# Reading a minibinder's interface with a bacterial DUF1653 protein

The starting design is a 91-residue minibinder that rests its second helix and the flanking loops against a bacterial DUF1653 domain-containing protein. All structures and outcomes here are a model's predictions, untested by experiment.

Target sequence: MDELEKRKIELRNHKGKIVRHFKGKDYLILDFAIYTETEEELVIYKALYSNCGVFARPIDMFVSEVDHRKYPQINQKLRFELVESIS

Starting design: PIEYYSLEELKKGLEIAEAELAEMRRTGKSESKFPSLNNAEDFLAFLIQDYGEGPAIVVSPPKKYATEAQMIKIIAELKRAIIEKEKELAQ

Modelled complex:
Amino acid sequence: MDELEKRKIELRNHKGKIVRHFKGKDYLILDFAIYTETEEELVIYKALYSNCGVFARPIDMFVSEVDHRKYPQINQKLRFELVESIS
Amino acid sequence: PIEYYSLEELKKGLEIAEAELAEMRRTGKSESKFPSLNNAEDFLAFLIQDYGEGPAIVVSPPKKYATEAQMIKIIAELKRAIIEKEKELAQ
């Protein structure tokens, strides 16, 4: 199983958890869906800043890496990483 | 943080915000096409295209849309951020 598939399996276990985009914004993972037109798997998520609403994007975008050539000062490896709970 | 945005991203965000304000003024519309966002950083986060496929699918639309006053505030913040970024790059 390649690294991307491992990341997708892990992400699917994070329904109801908060992930942080590398630019510092947090999102709540609500659910996963299949877009039947393209058969793509989508992550359904809610922005936790302002009142932006609920969005969907292909799961592949959620498990991709930060382009550190474009963002050399960013330490985060993945575009979205789980926000660790203290308790 | 706004510092994580490149000069290119800031300028693109400004271009988009100014185009919308100009369109609102031309048509007399009181609401923009953008959600009521708290600040320029949230505006840029909403607009961010580095997910690779353009805007996300909207599942639940916003309850409120940004007014002219909110767009003016966002534009002013973006202009300030661009000035600060240009100073940083000029070092």
């Amino acid at each position: 199983m390649d690294e991307l598939e491992k990341r997708k399996i892990e992400l699917r276990n994070h329904k109801g958890k908060i992930v942080r985009h590398f630019k510092g914004k947090d999102y709540l993972i609500l659910d996963f869906a299949i877009y039947t037109e393209t058969e793509e798997e989508l992550v359904i998520y809610k922005a936790l800043y302002s009142n932006c609403g609920v969005f969907a994007r292909p799961i592949d975008m959620f498990v991709s890496e930060v382009d550190h050539r474009k963002y050399p000062q960013i330490n985060q490896k993945l575009r979205f990483e789980l926000v660790e709970s203290i308790s | 943080p706004i510092e994580y945005y490149s000069l290119e991203e800031l300028k693109k965000g400004l271009e988009i915000a100014e185009a919308e304000l100009a369109e609102m003024r031309r048509t007399g519309k009181s609401e923009s096409k953008f959600p009521s966002l708290n600040n320029a950083e949230d505006f840029l986060a909403f607009l961010i295209q580095d997910y690779g496929e353009g805007p996300a699918i909207v599942v639940s639309p916003p309850k409120k849309y940004a007014t002219e006053a909110q767009m003016i505030k966002i534009i002013a913040e973006l202009k300030r951020a661009i000035i600060e970024k240009e100073k940083e790059l000029a070092q």

On the binder's helix 2, Glu41 and Asp42 form salt bridges with target Lys25, while Phe46 lies against target Cys52 and Phe55. The following loop pairs backbone to backbone with a target strand at Val54 and Ala56. Near the binder's N-terminus, Tyr4, Tyr5 and Glu9 gather around target Lys23.

Each candidate is made from the best design so far, called the reference, and compared with it. Residues belong to the binder unless marked as the target's.

## Helix 2 and the loops before it

Ser6Thr/Ser36Pro ranks better than the start. Loop residue Ser6 has no lasting contact, whereas threonine, with its extra methyl group, rests against target Tyr71. Pro36 only grazes target Ser50, much as serine does, though it may stiffen its loop. Either edit could be responsible, and both pass into the new reference.

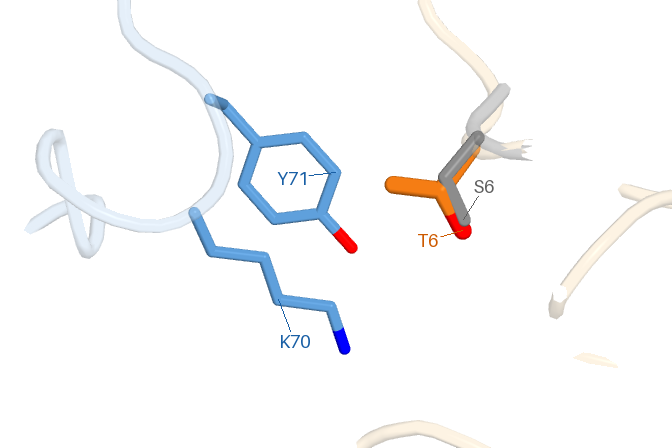
Ser6Thr beside target Lys70 and Tyr71, with the old side chain in gray, the new one in orange and target residues in blue. Only one of the repeated predictions is pictured each time, with dashes for its possible hydrogen bonds; a bond that most other predictions lack is treated as absent in the text.

Pro36Ser/Phe46Tyr/Ile48Asp ranks about level with the reference. On helix 2, Tyr46 keeps phenylalanine's contacts with target Cys52 and Phe55, and Asp48 replaces a faint touch on target Arg57 with a salt bridge to target Lys23. Giving up Pro36 might offset a gain there, but the effects cannot be separated. The edits are not kept.

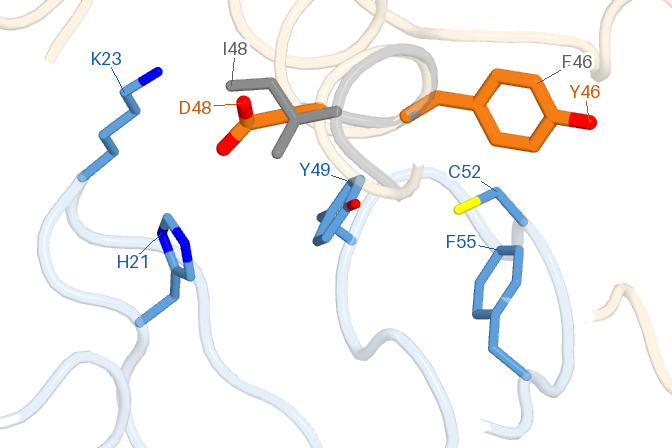
Phe46Tyr and Ile48Asp with target His21, Lys23, Cys52 and Phe55.

Leu37Phe/Ala45Lys/Gln49Lys is far inferior by the score. Gln49, on helix 2, hydrogen-bonds to target Tyr27, Tyr45 and Arg57, while lysine holds no steady contact. Phe37 adds packing against target Ser50, and Lys45 reaches target His21 and Tyr27, without making up the difference. Plausibly the lost bonds matter, and added positive charge suits a surface bearing target Lys25 and Arg57 poorly.

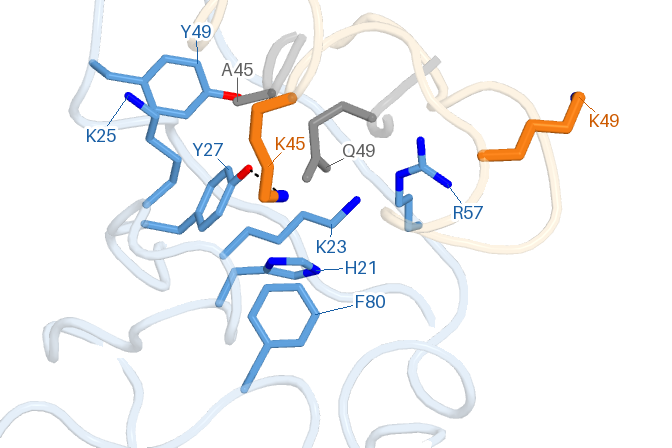
Ala45Lys and Gln49Lys among target His21, Lys25, Tyr27 and Arg57.

With Phe46Tyr/Ile48Pro/Val58Ile, the design ranks higher. Tyr46 and Ile58 meet target Phe55 as their predecessors do, and Pro48 has no lasting partner. The additions lie in the following loop, where Pro55 settles against target Phe55 and Ile57 against target Ala56. A subtle change in how that loop sits may be the reason, though no single edit can take the credit. This candidate becomes the reference.

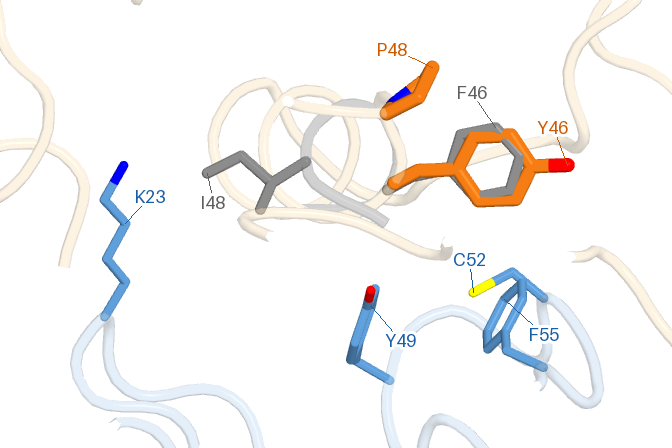
Phe46Tyr and Ile48Pro near target Lys23, Tyr49, Cys52 and Phe55.

Leu37Met/Glu41Ala/Tyr46Gln is much less likely to bind, by the model. Alanine cannot make Glu41's salt bridge to target Lys25. Gln46 finds a hydrogen bond to target Tyr49, but neither it nor Met37 retains the packing against target Cys52. The candidate thus gives up both a charge pair and nonpolar cover, and either loss could be costly.

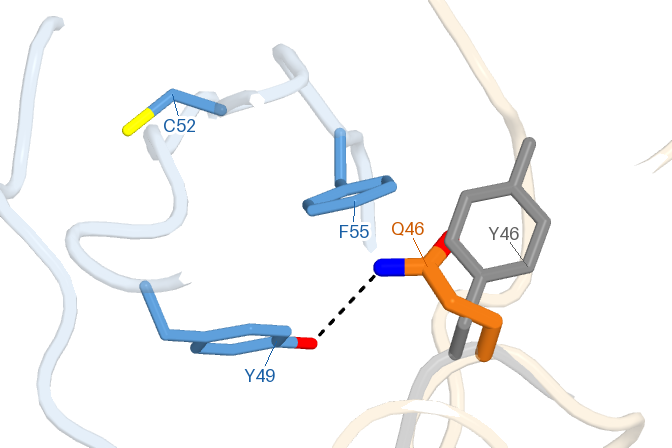
Tyr46Gln with target Tyr49, Cys52 and Phe55.

## Helix 2 and the loop after it

Tyr46Val/Glu53Phe/Ile57Met ranks lower. The short valine touches target Tyr49 in place of target Cys52 and Phe55. In the loop, Phe53 trades glutamate's polar links to target His21 and Arg79 for contact with target Met61, and Met57 reaches target Leu42 while keeping its backbone bond. These nonpolar additions apparently do not repay the losses, which extend to the contacts of Leu37 and Asn38.

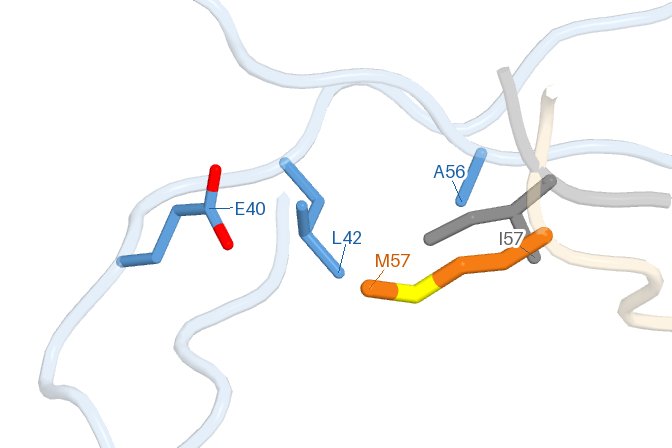
Ile57Met beside target Glu40, Leu42 and Ala56.

The pair Tyr46Ser/Pro55Ile ranks far worse. Ser46 makes a backbone hydrogen bond to target Tyr49 but loses the ring's packing against target Cys52 and Phe55. Ile55 also leaves target Phe55 and merely brushes other residues, while Leu37 and Asn38 again lose contacts. Uncovering this nonpolar patch is a likely cause.

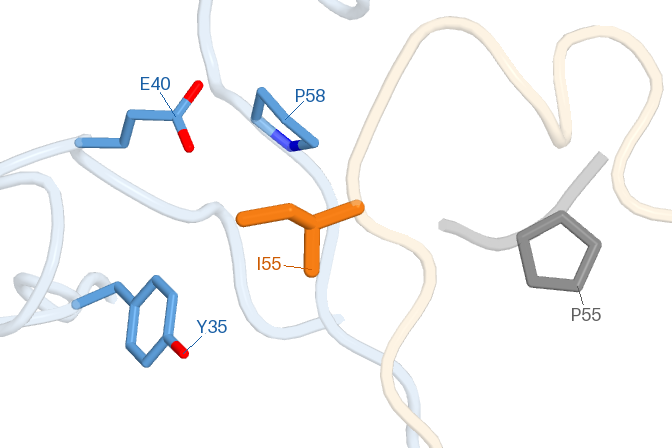
Pro55Ile near target Tyr35, Glu40 and Pro58, with the old binder laid onto the new pose.

Pro48Asp/Asp50Thr/Ile58Val is superior by the score. Neither Pro48 nor Asp50 has a steady partner, but Asp48 lies against target His21 and forms a salt bridge with target Lys23, and Thr50 meets target Phe55. Val58 restores the starting residue and stays on that same ring. An acid beside a lysine and a methyl group beside an aromatic ring both make chemical sense, and removing proline may also ease the helix. All three edits enter the reference, their separate shares unknown.

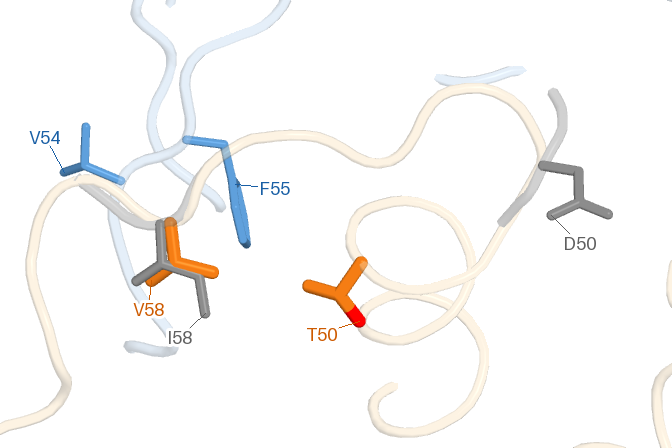
Ile58Val and Asp50Thr with target Val54 and Phe55.

## The N-terminal segment and outlying loops

Thr6Gln/Asn38Lys/Glu53Gly ranks worse. Gln6 hydrogen-bonds to the backbone of target Lys70, a residue that threonine only grazes. Lys38, however, keeps just the backbone bond to target Ser50, losing asparagine's additional hydrogen bond and packing. Position 53 has no steady contact either way, yet glycine may loosen its loop, since neighboring Gly54 loses its bond to target Arg57.

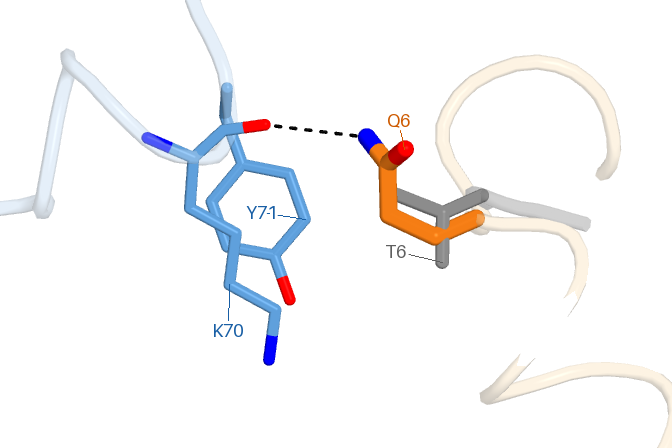
Thr6Gln next to target Lys70 and Tyr71.

By the model, Tyr4Trp/Pro55Tyr is less likely to bind. Trp4 adds target Phe22 to the existing contacts with target Lys23 and Ile74, while Tyr55, like proline, only skims the surface. On helix 2, Ala45 and Gln49 lose backbone hydrogen bonds to target Tyr49 and Arg57, respectively. Extra bulk at the edges may disturb the fit at the center.

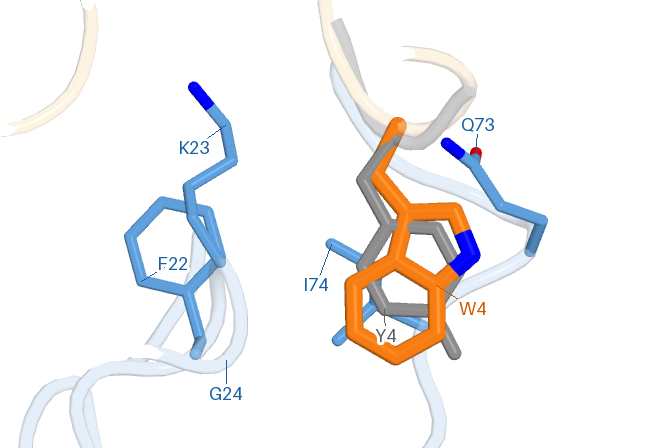
Tyr4Trp among target Phe22, Lys23 and Ile74.

Tyr4Phe/Leu37Phe leaves the ranking essentially unchanged. Phe4 lies against target Lys23 and Ile74 just as tyrosine does, suggesting that the hydroxyl contributes little. Phe37 preserves leucine's contact with target Cys52 and extends to target Ser50. Both replacements appear tolerated, but the reference stays as it is.

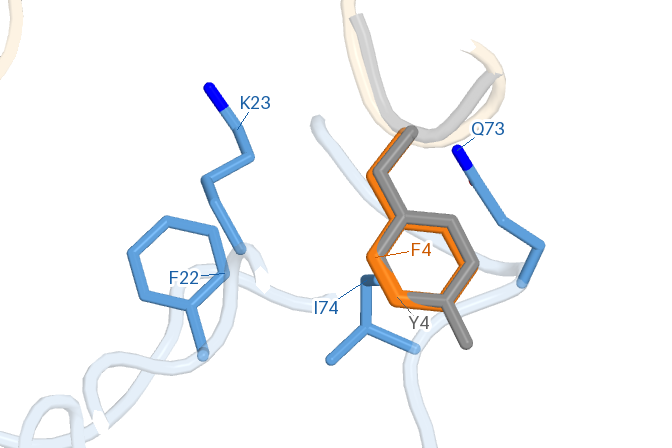
Tyr4Phe with target Phe22, Lys23, Gln73 and Ile74.

## The central face of helix 2

Pro1Met/Gln49Leu ranks far lower. Met1 gains a backbone bond to target Lys23. Leu49 packs against target Tyr27, Tyr45 and Phe55 as glutamine does, but cannot reproduce the amide's hydrogen bonds to target Tyr45 and Arg57. Leu37 and Asn38 lose contacts too. The likely lesson is that filling a space does not replace satisfying the polar groups that line it.

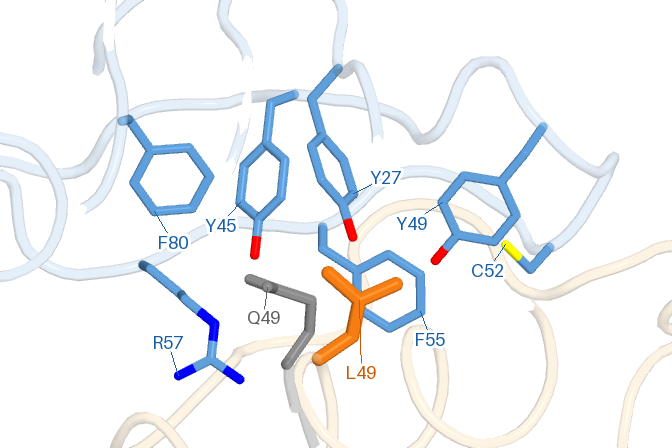
Gln49Leu among target Tyr27, Tyr45, Phe55 and Arg57.

By the score, Glu9Arg/Tyr46Trp is greatly inferior. Glu9, on helix 1, forms salt bridges with target Lys23 and Lys70 and a hydrogen bond to target Tyr71. Arginine loses them all, as expected for a positive charge placed near lysines. Trp46 still meets target Cys52 and Phe55, although its size may explain the contacts lost by Asp48 and Gln49. The charge reversal is the clearer suspect, but it is not tested alone.

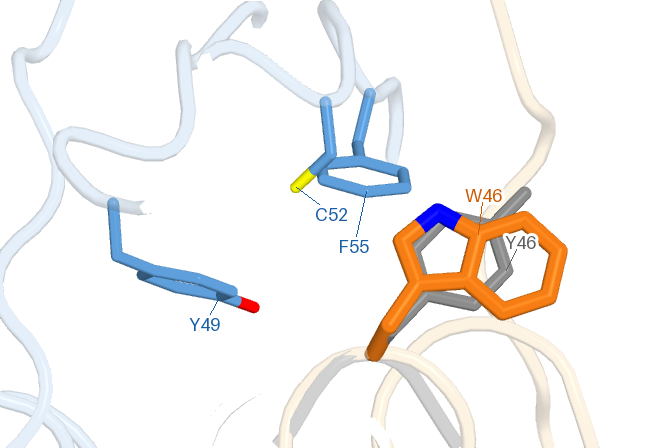
Tyr46Trp beside target Tyr49, Cys52 and Phe55.

Gln49Pro/Pro55Asn/Ala56Val makes binding much less likely, by the model. Pro49 retains none of glutamine's packing or hydrogen bonds, and may also distort the helix. In the loop, Asn55 loses a faint touch on target Arg57, and Val56 keeps target Phe55 but leaves that arginine. The emptied site around position 49 is the most evident explanation.

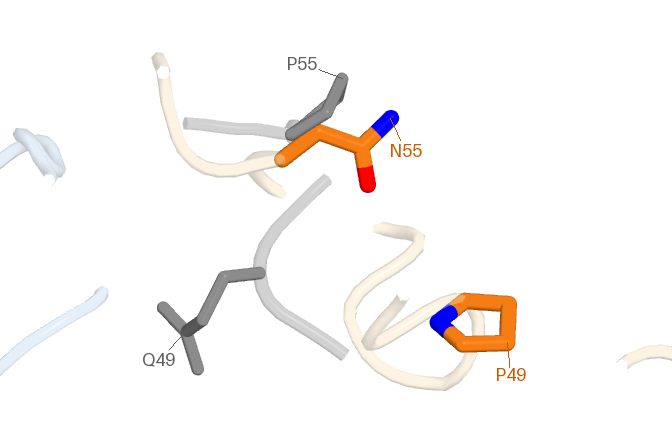
Gln49Pro and Pro55Asn, with the old binder laid onto the new pose and no target residue near enough to draw.

The candidate Ala45Glu/Ile57Val/Val58Leu ranks worse. Glu45 keeps alanine's packing and adds hydrogen bonds to target His21 and Tyr27, but the backbone bond to target Tyr49 disappears and Asp48 leaves target His21. Val57 and Leu58 preserve the existing loop contacts. Perhaps Glu45 and Asp48, acids a helical turn apart, compete for the same space.

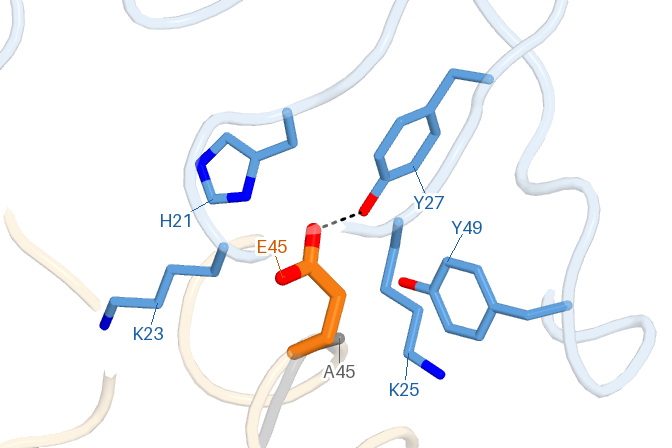
Ala45Glu with target His21, Lys25, Tyr27 and Tyr49.

Ala45Tyr/Gln49Phe ranks much lower. The binder's new Tyr45 reaches beyond alanine's contacts to the backbone of target Lys23. Phe49 lies against target Tyr27 and Tyr45, but lacks glutamine's side-chain hydrogen bonds and leaves target Phe55. Glu53 gains polar contacts while Leu37 and Asn38 lose contacts, suggesting that the binder shifts to accommodate the rings.

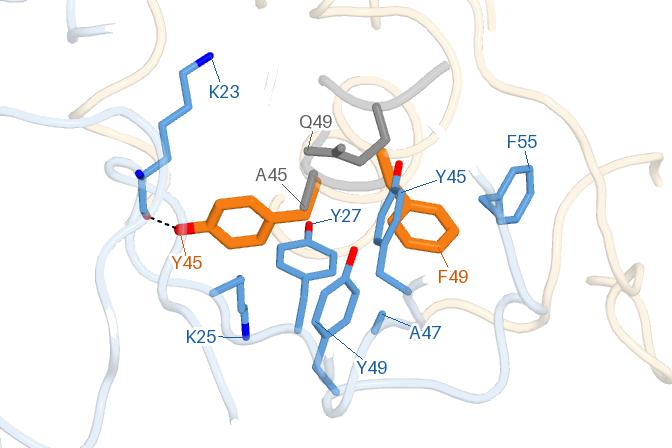
Gln49Phe and Ala45Tyr among target Lys23, Tyr27, Tyr45 and Tyr49.

## The strand-pairing loop and the wider interface

Tyr4Phe/Val58Pro/Ser60Lys is inferior by the score. Pro58 loses valine's packing against target Phe55, and Lys60 gives up serine's hydrogen bond to the backbone of target Val54. Phe4 keeps tyrosine's partners and adds target Gln73. Since Tyr4Phe also occurs in a candidate that ranks level, the edits along the target strand are the likelier cause.

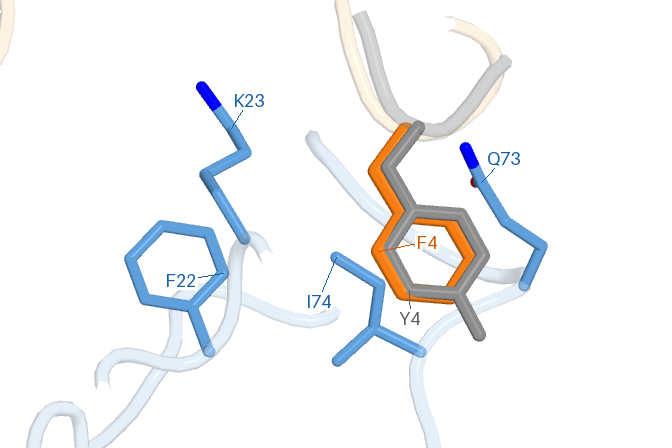
Tyr4Phe near target Lys23, Gln73 and Ile74.

With Glu41Trp/Gln49Leu, the design ranks far worse. Trp41 only brushes target Lys25, where glutamate forms a salt bridge. Leu49 again packs against target Tyr27 and Tyr45 without side-chain hydrogen bonds. Every candidate that replaces Gln49 falls steeply, which points strongly to that residue, although each carries other edits as well.

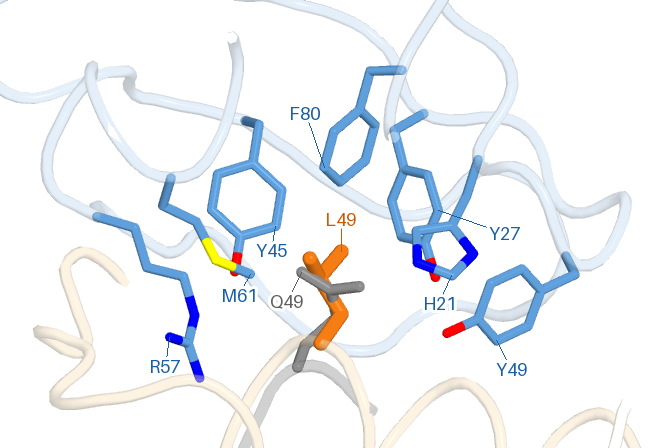
Gln49Leu with target Tyr27, Tyr45, Arg57 and Phe80.

Tyr46Phe/Val59Met/Ser60Leu is less likely to bind, according to the model. Phe46 keeps the contacts with target Cys52 and Phe55. Met59 reaches farther than valine, to target Ile44, but both it and Leu60 lose hydrogen bonds to the backbone of target Val54. Close pairing with the strand seems worth more than added nonpolar bulk.

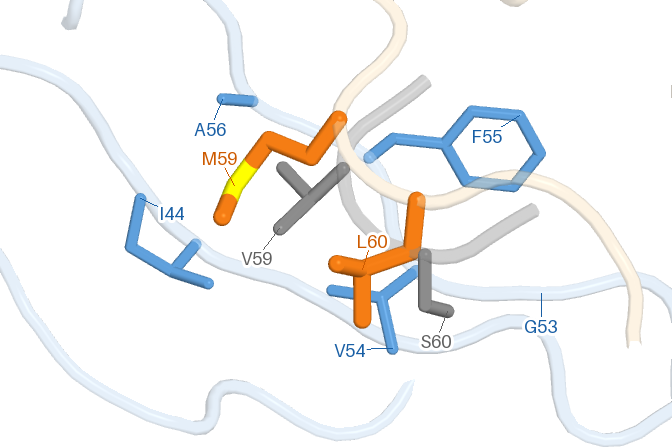
Val59Met and Ser60Leu beside target Ile44, Val54, Phe55 and Ala56.

## The interface as a whole

The best design is the reference established by Pro48Asp/Asp50Thr/Ile58Val. It differs from the start by Ser6Thr/Ser36Pro/Phe46Tyr/Ile48Asp/Asp50Thr, ranks far better than the start, and has a confidently predicted interface.

Final design: PIEYYTLEELKKGLEIAEAELAEMRRTGKSESKFPPLNNAEDFLAYLDQTYGEGPAIVVSPPKKYATEAQMIKIIAELKRAIIEKEKELAQ

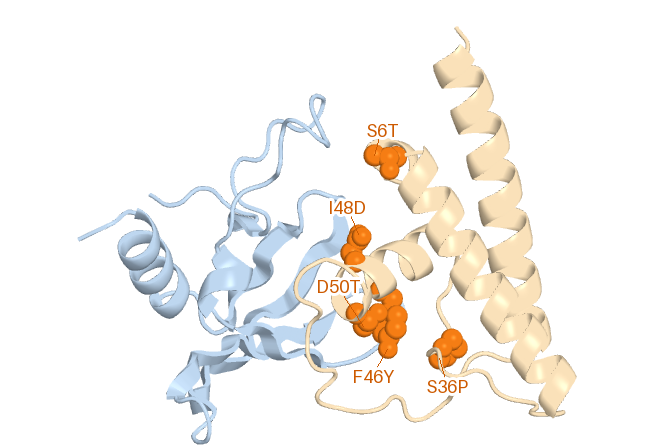
The final complex, with the target in pale blue, the binder in pale orange and side chains that differ from the start as orange spheres.

The predictions favor a helix that combines polar bonding with nonpolar cover. At its center, they favor glutamine at position 49, bonding to target Tyr45 and Arg57, and tyrosine or phenylalanine at 46, covering target Cys52 and Phe55. A small Ala45, Thr50 against target Phe55, and leucine or phenylalanine at 37 complete this region.

Around it, they favor acids facing the target's lysines: Glu9 and Asp48 toward target Lys23, and Glu41 and Asp42 toward target Lys25. The loops do best with Asn38 on target Ser50, tyrosine or phenylalanine at 4, and compact residues at 58 to 60 that preserve pairing with the target strand.

Because the edits come in groups, the cautions are inferences. The predictions argue against replacing Gln49, reversing the charge at 9, removing the acid at 41, shrinking the side chain at 46, and adding bulk at the expense of existing hydrogen bonds.